Engineer: The target is an Hpt domain-containing protein from Oxalobacteraceae: MNTMIYTHCKPALLLDTVGGDREVFLELAEIFVRESTECLAHLTSAAQAGNIVQMGYQSHSLKGTVGPLGANTLTAMLFAIEEECSRKECVCDKQRLARILTELQQVNREMQHYIAHL

The starting nanobody, numbered sequentially, is: QVQLQESGGGLVQAGSSLRLACAATGSIFRINAMGWYRQAPGKQRGMVAIITSSGLIKYADSVKGRFTISRDNAKNTVYLQMNSLKPEDTATYYCHAFVRVREGGSPYFDDYWGQGTQVTVSS

Computed backbone of the complex, before any changes:
């Protein structure tokens, strides 16, 4: 029997914010999961192009998208990139992007597990 | 940036009605959900009513049948019509929204809270 501990996000935070309503939670959670994947793709493209302005925008965008899910580790990674980009000193290589992707995948896996056990 | 501004609170007698309004302003691409929350002294903030962009409307059990949430999309404003007010409805009422913000690049989600408006219902 697998027992899951939510360490990459806090899905209960979103559920509590919407008053415990499962239908509202599911509507918002689906949007956040889908949009976070697209935001990461945009961040990746901006990093590959060396576009510091877009890297900052996309990091800020992904941080805002996953913040309501309580994804504290991921938001900290994105905050660091955003701050570096504001100083025009950001370098987001393939290893850094891979760590962000891995963390987002864990957030999404935990969200899917939470949804399945509502 | 996005800002939420509540209005319409006040002191009323039990059985009276009040209408709260919350206007969202700023770099808004889309509002995915807006709602009203309340916090009485010594209690946790709790959901009162929420309306989503798909038109899903939900209420806390304690206010069903007495409160009605509605939305004016042209003004990015939600209203809370509060009828048959009871002393138990006394609280600070906060507006909250999940917003898709358009600042710079791609639109992104964030959530925002208003500063709150006081509703006091006397016996």
């Amino acid at each position: 029997m697998n027992t899951m501990i939510y360490t990459h996000c806090k899905p209960a935070l979103l559920l509590d914010t919407v008053g415990g309503d499962r239908e509202v939670f599911l509507e918002l959670a689906e949007i956040f999961v889908r949009e976070s994947t697209e935001c990461l793709a945009h961040l990746t493209s901006a990093a590959q192009a060396g576009n510091i302005v877009q890297m900052g925008y996309q990091s800020h965008s992904l941080k805002g998208t996953v913040g309501p899910l309580g994804a504290n580790t991921l938001t900290a990674m994105l905050f660091a990139i955003e701050e570096e980009c504001s100083r025009k000193e950001c370098v987001c290589d393939k290893q850094r992007l891979a760590r962000i992707l891995t963390e987002l995948q864990q957030v999404n896996r935990e969200m899917q597990h939470y949804i399945a056990h509502l | 940036q996005v800002q939420l501004q509540e209005s319409g609170g006040g002191l009323v007698q039990a059985g009276s009605s009040l209408r709260l309004a919350c206007a969202a302003t700023g770099s808004i691409f889309r509002i995915n959900a807006m709602g009203w929350y309340r916090q009485a002294p010594g209690k946790q903030r709790g959901m009162v009513a929420i309306i989503t962009s798909s038109g899903l409307i939900k209420y806390a059990d304690s206010v069903k049948g007495r409160f009605t949430i509605s939305r004016d999309n042209a003004k990015n404003t939600v209203y809370l019509q509060m009828n048959s007010l009871k002393p138990e409805d006394t609280a600070t009422y906060y507006c909250h929204a999940f917003v898709r913000v358009r600042e710079g690049g791609s639109p992104y989600f964030d959530d925002y809270w208003g500063q709150g408006t006081q509703v006091t219902v006397s016996s």

Analyst: All structures and outcomes here are computed predictions, not measurements.

Engineer: What about I50P, K58R, F98Y and R100N on the binder? I50 touches target V18 and V24, K58 pairs with D21 and E23, F98 contacts L14, T17, L28, F32 and P68, and R100 pairs with E35.

Analyst: Predicted affinity decreases. P50 loses contact, R58 drops E23, Y98 keeps only F32, and N100 merely hydrogen-bonds to E35. Lost hydrophobic packing and salt bridges probably both matter.

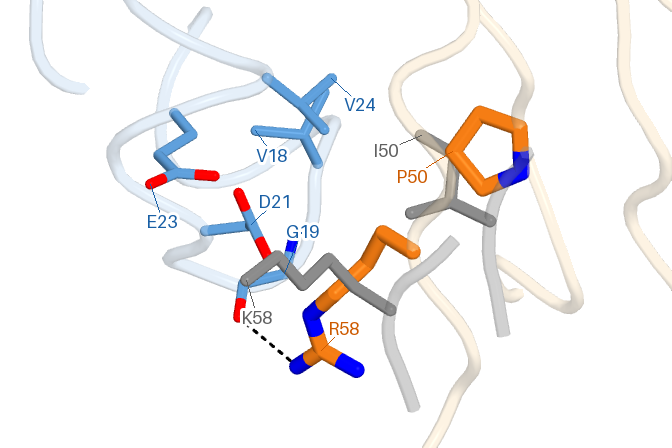
K58R and I50P near target V18, D21, E23 and V24, with old side chains gray, new ones orange and target residues blue. Throughout, dashed lines are the polar contacts of just the one model drawn; the discussion ignores those that don't recur across predictions.

Engineer: And S54T with S106P? These serines hydrogen-bond to target E27 and Q58, respectively.

Analyst: That is predicted to be harmful. T54 keeps its bond, while P106 only rests against target Q54 and Q58. Losing the serine's hydroxyl or stiffening CDR3 may be responsible.

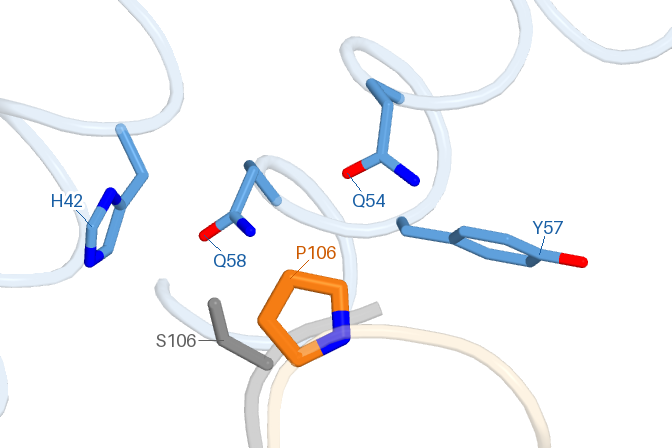
S106P near target Q54, Y57 and Q58.

Engineer: Suppose S54T comes with T52Y? In CDR2, T52 touches target V24 and, like S54, hydrogen-bonds to E27.

Analyst: A large predicted loss, with no reliable placement of the binder. S54T left the complex intact before, so I suspect tyrosine is too bulky at 52.

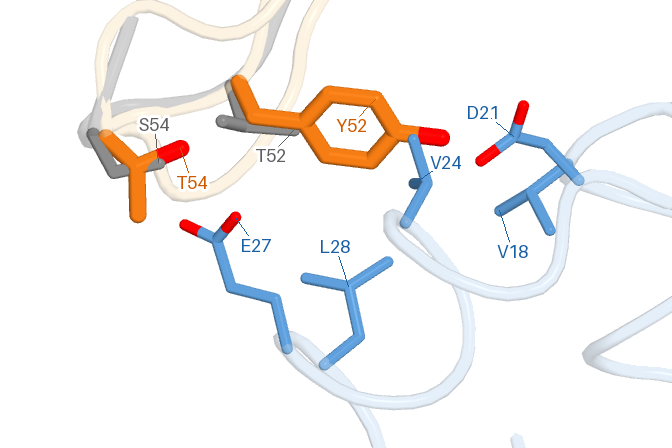
T52Y and S54T overlaid on the earlier pose, near target V24 and E27.

Engineer: How about P107N and F109N in CDR3? P107 has no stable contact; F109 touches target I31, F32, E35 and T65, with a backbone bond to T65.

Analyst: Predicted affinity increases, making this the working design. N107 forms a backbone hydrogen bond with target S61. N109 still touches F32 and hydrogen-bonds to E35, which binder R30 now also pairs with. A smaller, polar residue may suit this acidic spot.

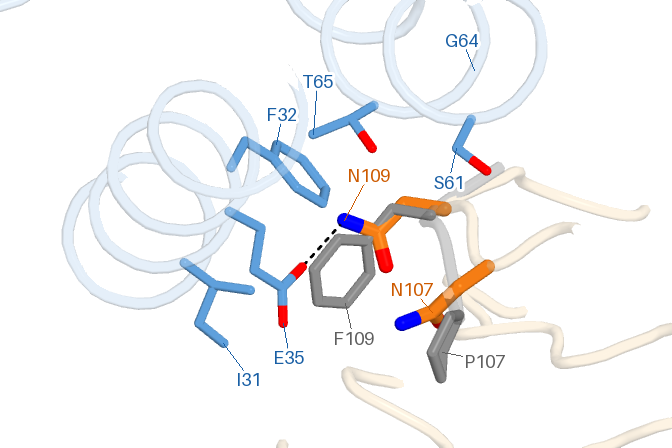
F109N and P107N near target F32, E35, S61 and T65.

Engineer: Then E103Y and D111N? Neither CDR3 residue holds a lasting target contact.

Analyst: The pair is predicted to be helpful and joins the working design. Y103 lies against target Y57 and H60, N111 grazes P68, and N109 gains a bond to T65. Ring packing could help, as could shedding two negative charges near an acidic surface.

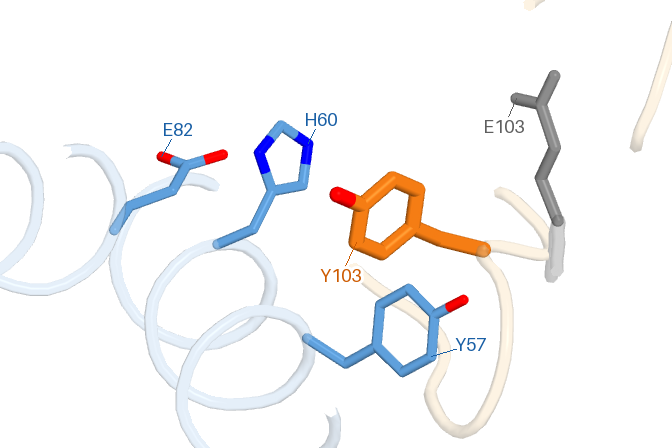
E103Y near target Y57 and H60.

Engineer: Consider S54N, L56F, Y108F and N111D. S54 bonds to target E27, L56 touches E23 and V24, Y108 contacts H60 and S61, and N111 grazes P68.

Analyst: Predicted affinity decreases sharply. The first three positions keep their partners and D111 brushes T17, but binder A33 and T52 lose target L28 and V24. F56's bulk might shift the binder, though no swap is isolated.

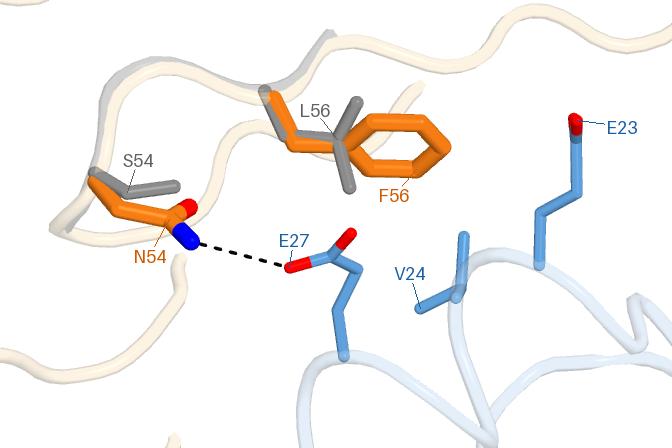
L56F and S54N near target E23, V24 and E27, with the old binder overlaid on the new pose.

Engineer: What do K58R and Y103D do? K58 pairs with target D21 and E23; Y103 lies against Y57 and H60.

Analyst: They are predicted to be harmless, but offer no gain and aren't kept. R58 retains the D21 salt bridge, D103 only skims Y57, and binder S53 bonds to E27. Unless effects cancel, the ring at 103 seems dispensable.

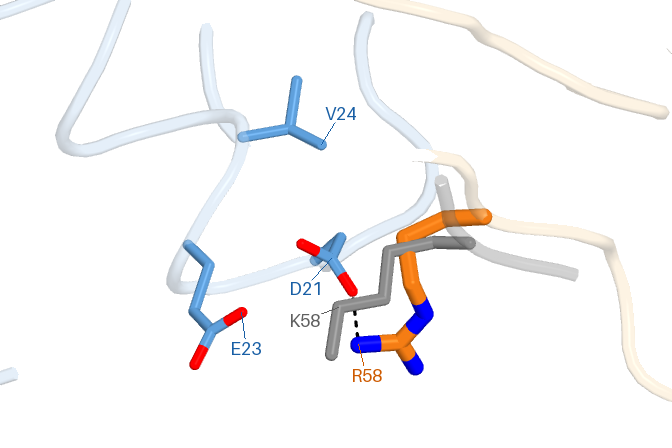
K58R near target D21, E23 and V24.

Engineer: And R100Y with N109F? R100 forms a salt bridge with target E35, while N109 touches F32 and bonds to E35 and T65.

Analyst: This design is predicted to be very harmful. Y100 hydrogen-bonds to E35, and F109 contacts I31, F32 and T65 without side-chain bonds. Binder R30 also releases E35, probably leaving that charge poorly compensated.

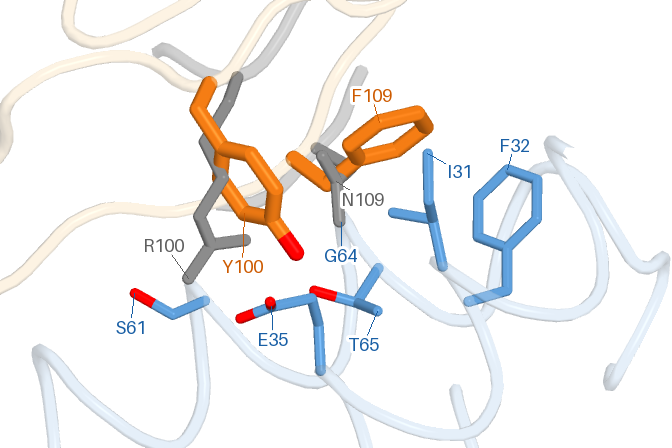
N109F and R100Y near target I31, F32, E35 and T65.

Engineer: How do S54E and S106N fare? S54 bonds to target E27; S106 touches Y57 and bonds to Q58.

Analyst: They bring a predicted loss. E54 keeps a backbone bond but puts negative charge beside E27, a likely repulsion. N106 bonds to target Q54 instead of Q58.

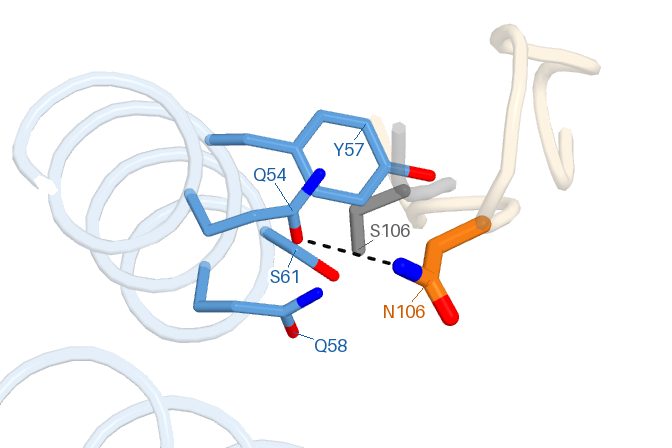
S106N near target Q54, Y57 and Q58.

Engineer: What if N109F accompanies G104R? G104 hardly reaches target Y57, and N109 bonds to E35 and T65.

Analyst: Predicted affinity drops steeply. R104 rests on Y57, while F109 touches E35 and T65 without those bonds. Again binder R30 loses E35 and A33 loses L28, pointing toward the shared N109F.

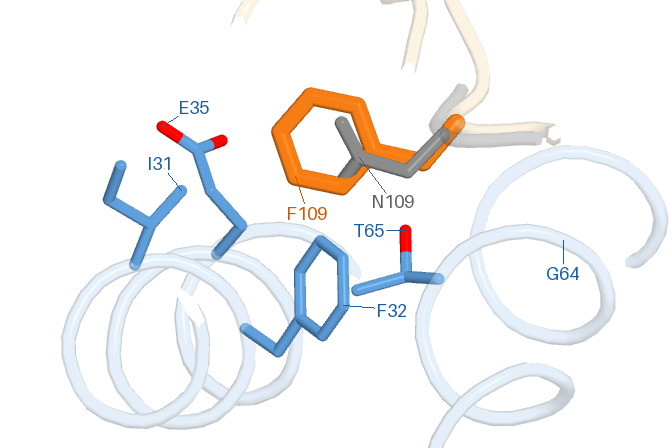
N109F near target F32, E35 and T65.

Engineer: Take R30Y and L56F. In CDR1, R30 pairs with target E35; in CDR2, L56 touches E23 and V24.

Analyst: The predicted loss is large. Y30 finds no stable partner, F56 keeps only E23, and binder Y37 loses its bond to target T17. The missing salt bridge and the rigid ring are both plausible causes.

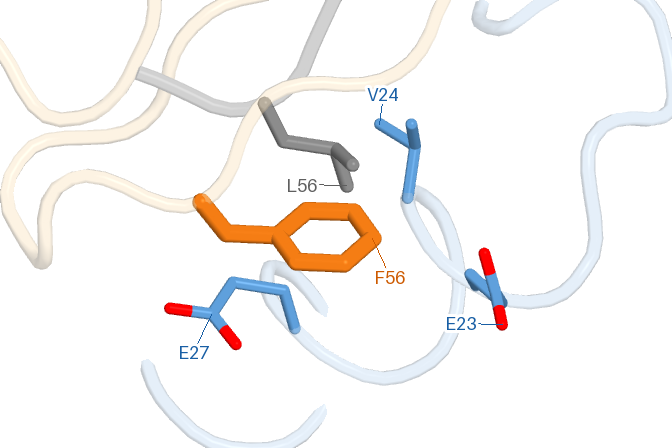
L56F near target E23, V24 and E27.

Engineer: What about T52N, R100Y, Y103H and N107H? Their current target partners are, respectively, V24 and E27, E35, Y57 and H60, and S61.

Analyst: Together they are predicted to be very harmful. No dependable pose emerges, so contacts can't explain it. Both designs replacing T52 end this way, hinting that threonine fits closely there.

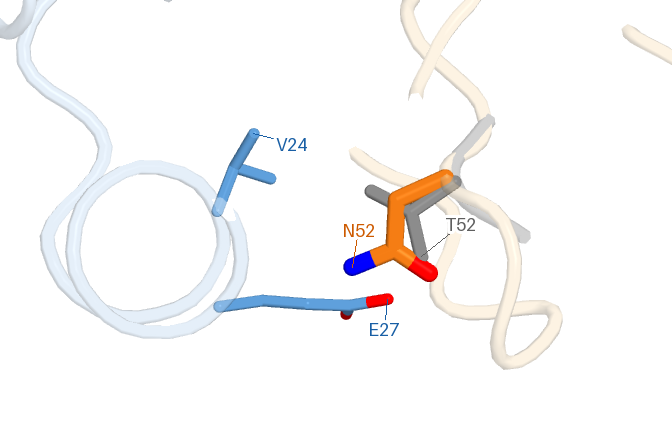
T52N overlaid on the earlier pose, near target V24 and E27.

Engineer: And N32S, A33T, K58R and Y108F? N32 touches target I31, A33 touches L28, K58 pairs with D21 and E23, and Y108 contacts H60 and S61.

Analyst: Predicted affinity decreases. S32 leaves I31 and grazes L28, while R58 keeps both salt bridges but loses V24. T33 and F108 retain their partners. Thinner packing may contribute.

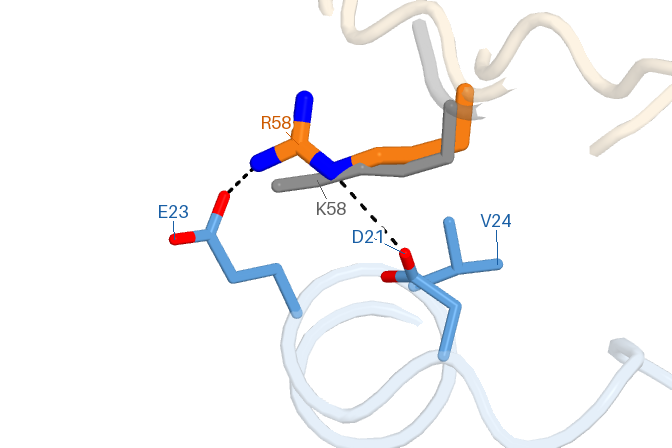
K58R near target D21, E23 and V24.

Engineer: How about F29S, L56M, G104S and S106Y? F29 has no stable contact, L56 touches target E23 and V24, G104 skims Y57, and S106 touches Y57 and bonds to Q58.

Analyst: A predicted gain, and the working design takes all four. M56 adds E27, and Y106 trades the Q58 bond for packing across Y57, H60 and S61. S29 and S104 contact little or nothing. Flexible methionine and broad tyrosine plausibly fit better, though credit can't be divided.

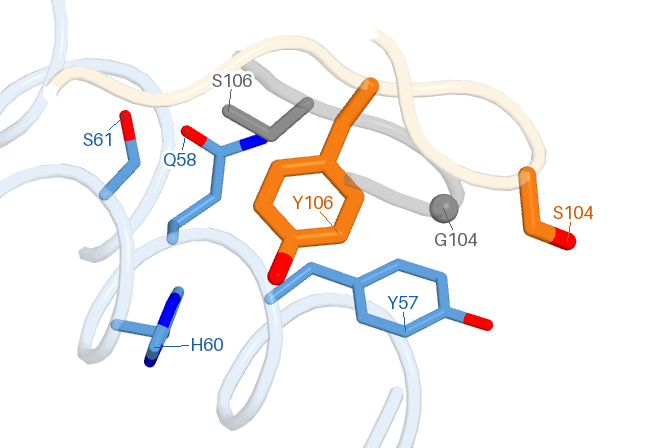
S106Y and G104S near target Y57, H60 and S61.

Engineer: Then N32T and S53Y? N32 touches target I31, and S53 bonds to E27.

Analyst: Predicted affinity holds about level, so the working design stays. T32 brushes L28 and I31, and Y53 only skims E27. Binder T52 and S54 may satisfy E27 well enough.

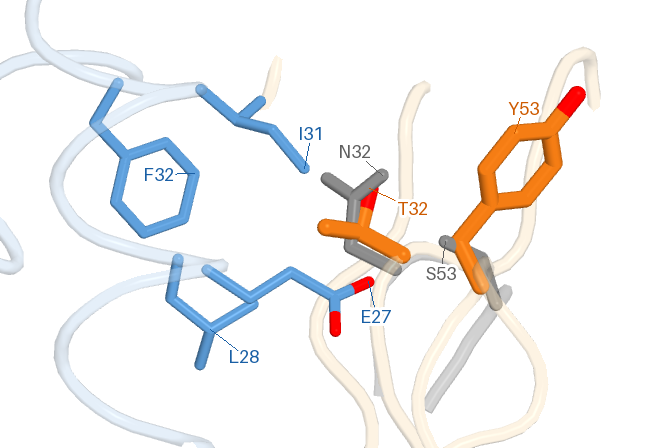
N32T and S53Y near target E27, L28 and I31.

Engineer: What of R30N, A33M, S53R and Y106K? R30 pairs with target E35, A33 touches L28, S53 bonds to E27, and Y106 covers Y57, H60 and S61.

Analyst: Predicted affinity decreases greatly. N30 loses E35, M33 still touches L28, R53 grazes E27, and K106 just reaches Q54 and Q58. Binder N107 and Y108 lose S61 and H60, respectively. Weakening both the E35 pairing and CDR3 packing probably contributes.

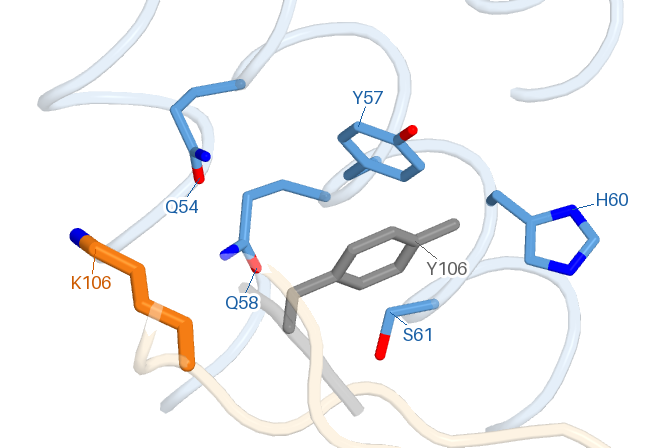
Y106K near target Q54, Y57, Q58, H60 and S61.

Engineer: Which design is best overall?

Analyst: The one carrying F29S, L56M, E103Y, G104S, S106Y, P107N, F109N and D111N, with a confidently modelled interface and a large predicted gain over the start: QVQLQESGGGLVQAGSSLRLACAATGSISRINAMGWYRQAPGKQRGMVAIITSSGMIKYADSVKGRFTISRDNAKNTVYLQMNSLKPEDTATYYCHAFVRVRYSGYNYNDNYWGQGTQVTVSS

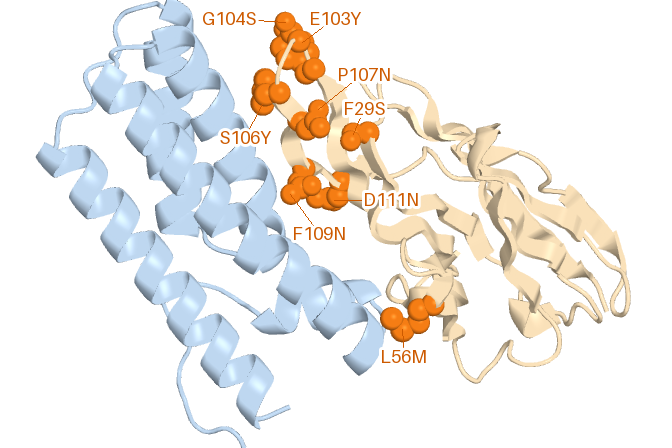
The final complex, target pale blue and binder pale orange, with side chains differing from the start as orange spheres.

Engineer: What does this target want from a binder?

Analyst: The predictions favor positive and polar partners for its acids: binder R30, R100 and N109 at target E35, a positive residue at 58 for D21 and E23, and small hydroxyl-bearing T52 and S54 at E27.

They also favor hydrophobic cover: binder F98 on target L14, L28, F32 and P68, framework Y37 and M47 on T17 and V18, and I50 and flexible M56 on V24. Binder Y106 and Y108 span the target's Y57, H60 and S61, with N107 adding a backbone bond.

Since swaps came in groups, the cautions are inferences: avoid replacing binder T52, removing either arginine facing E35, putting an acid beside E27, or placing phenylalanine at binder 56 or 109.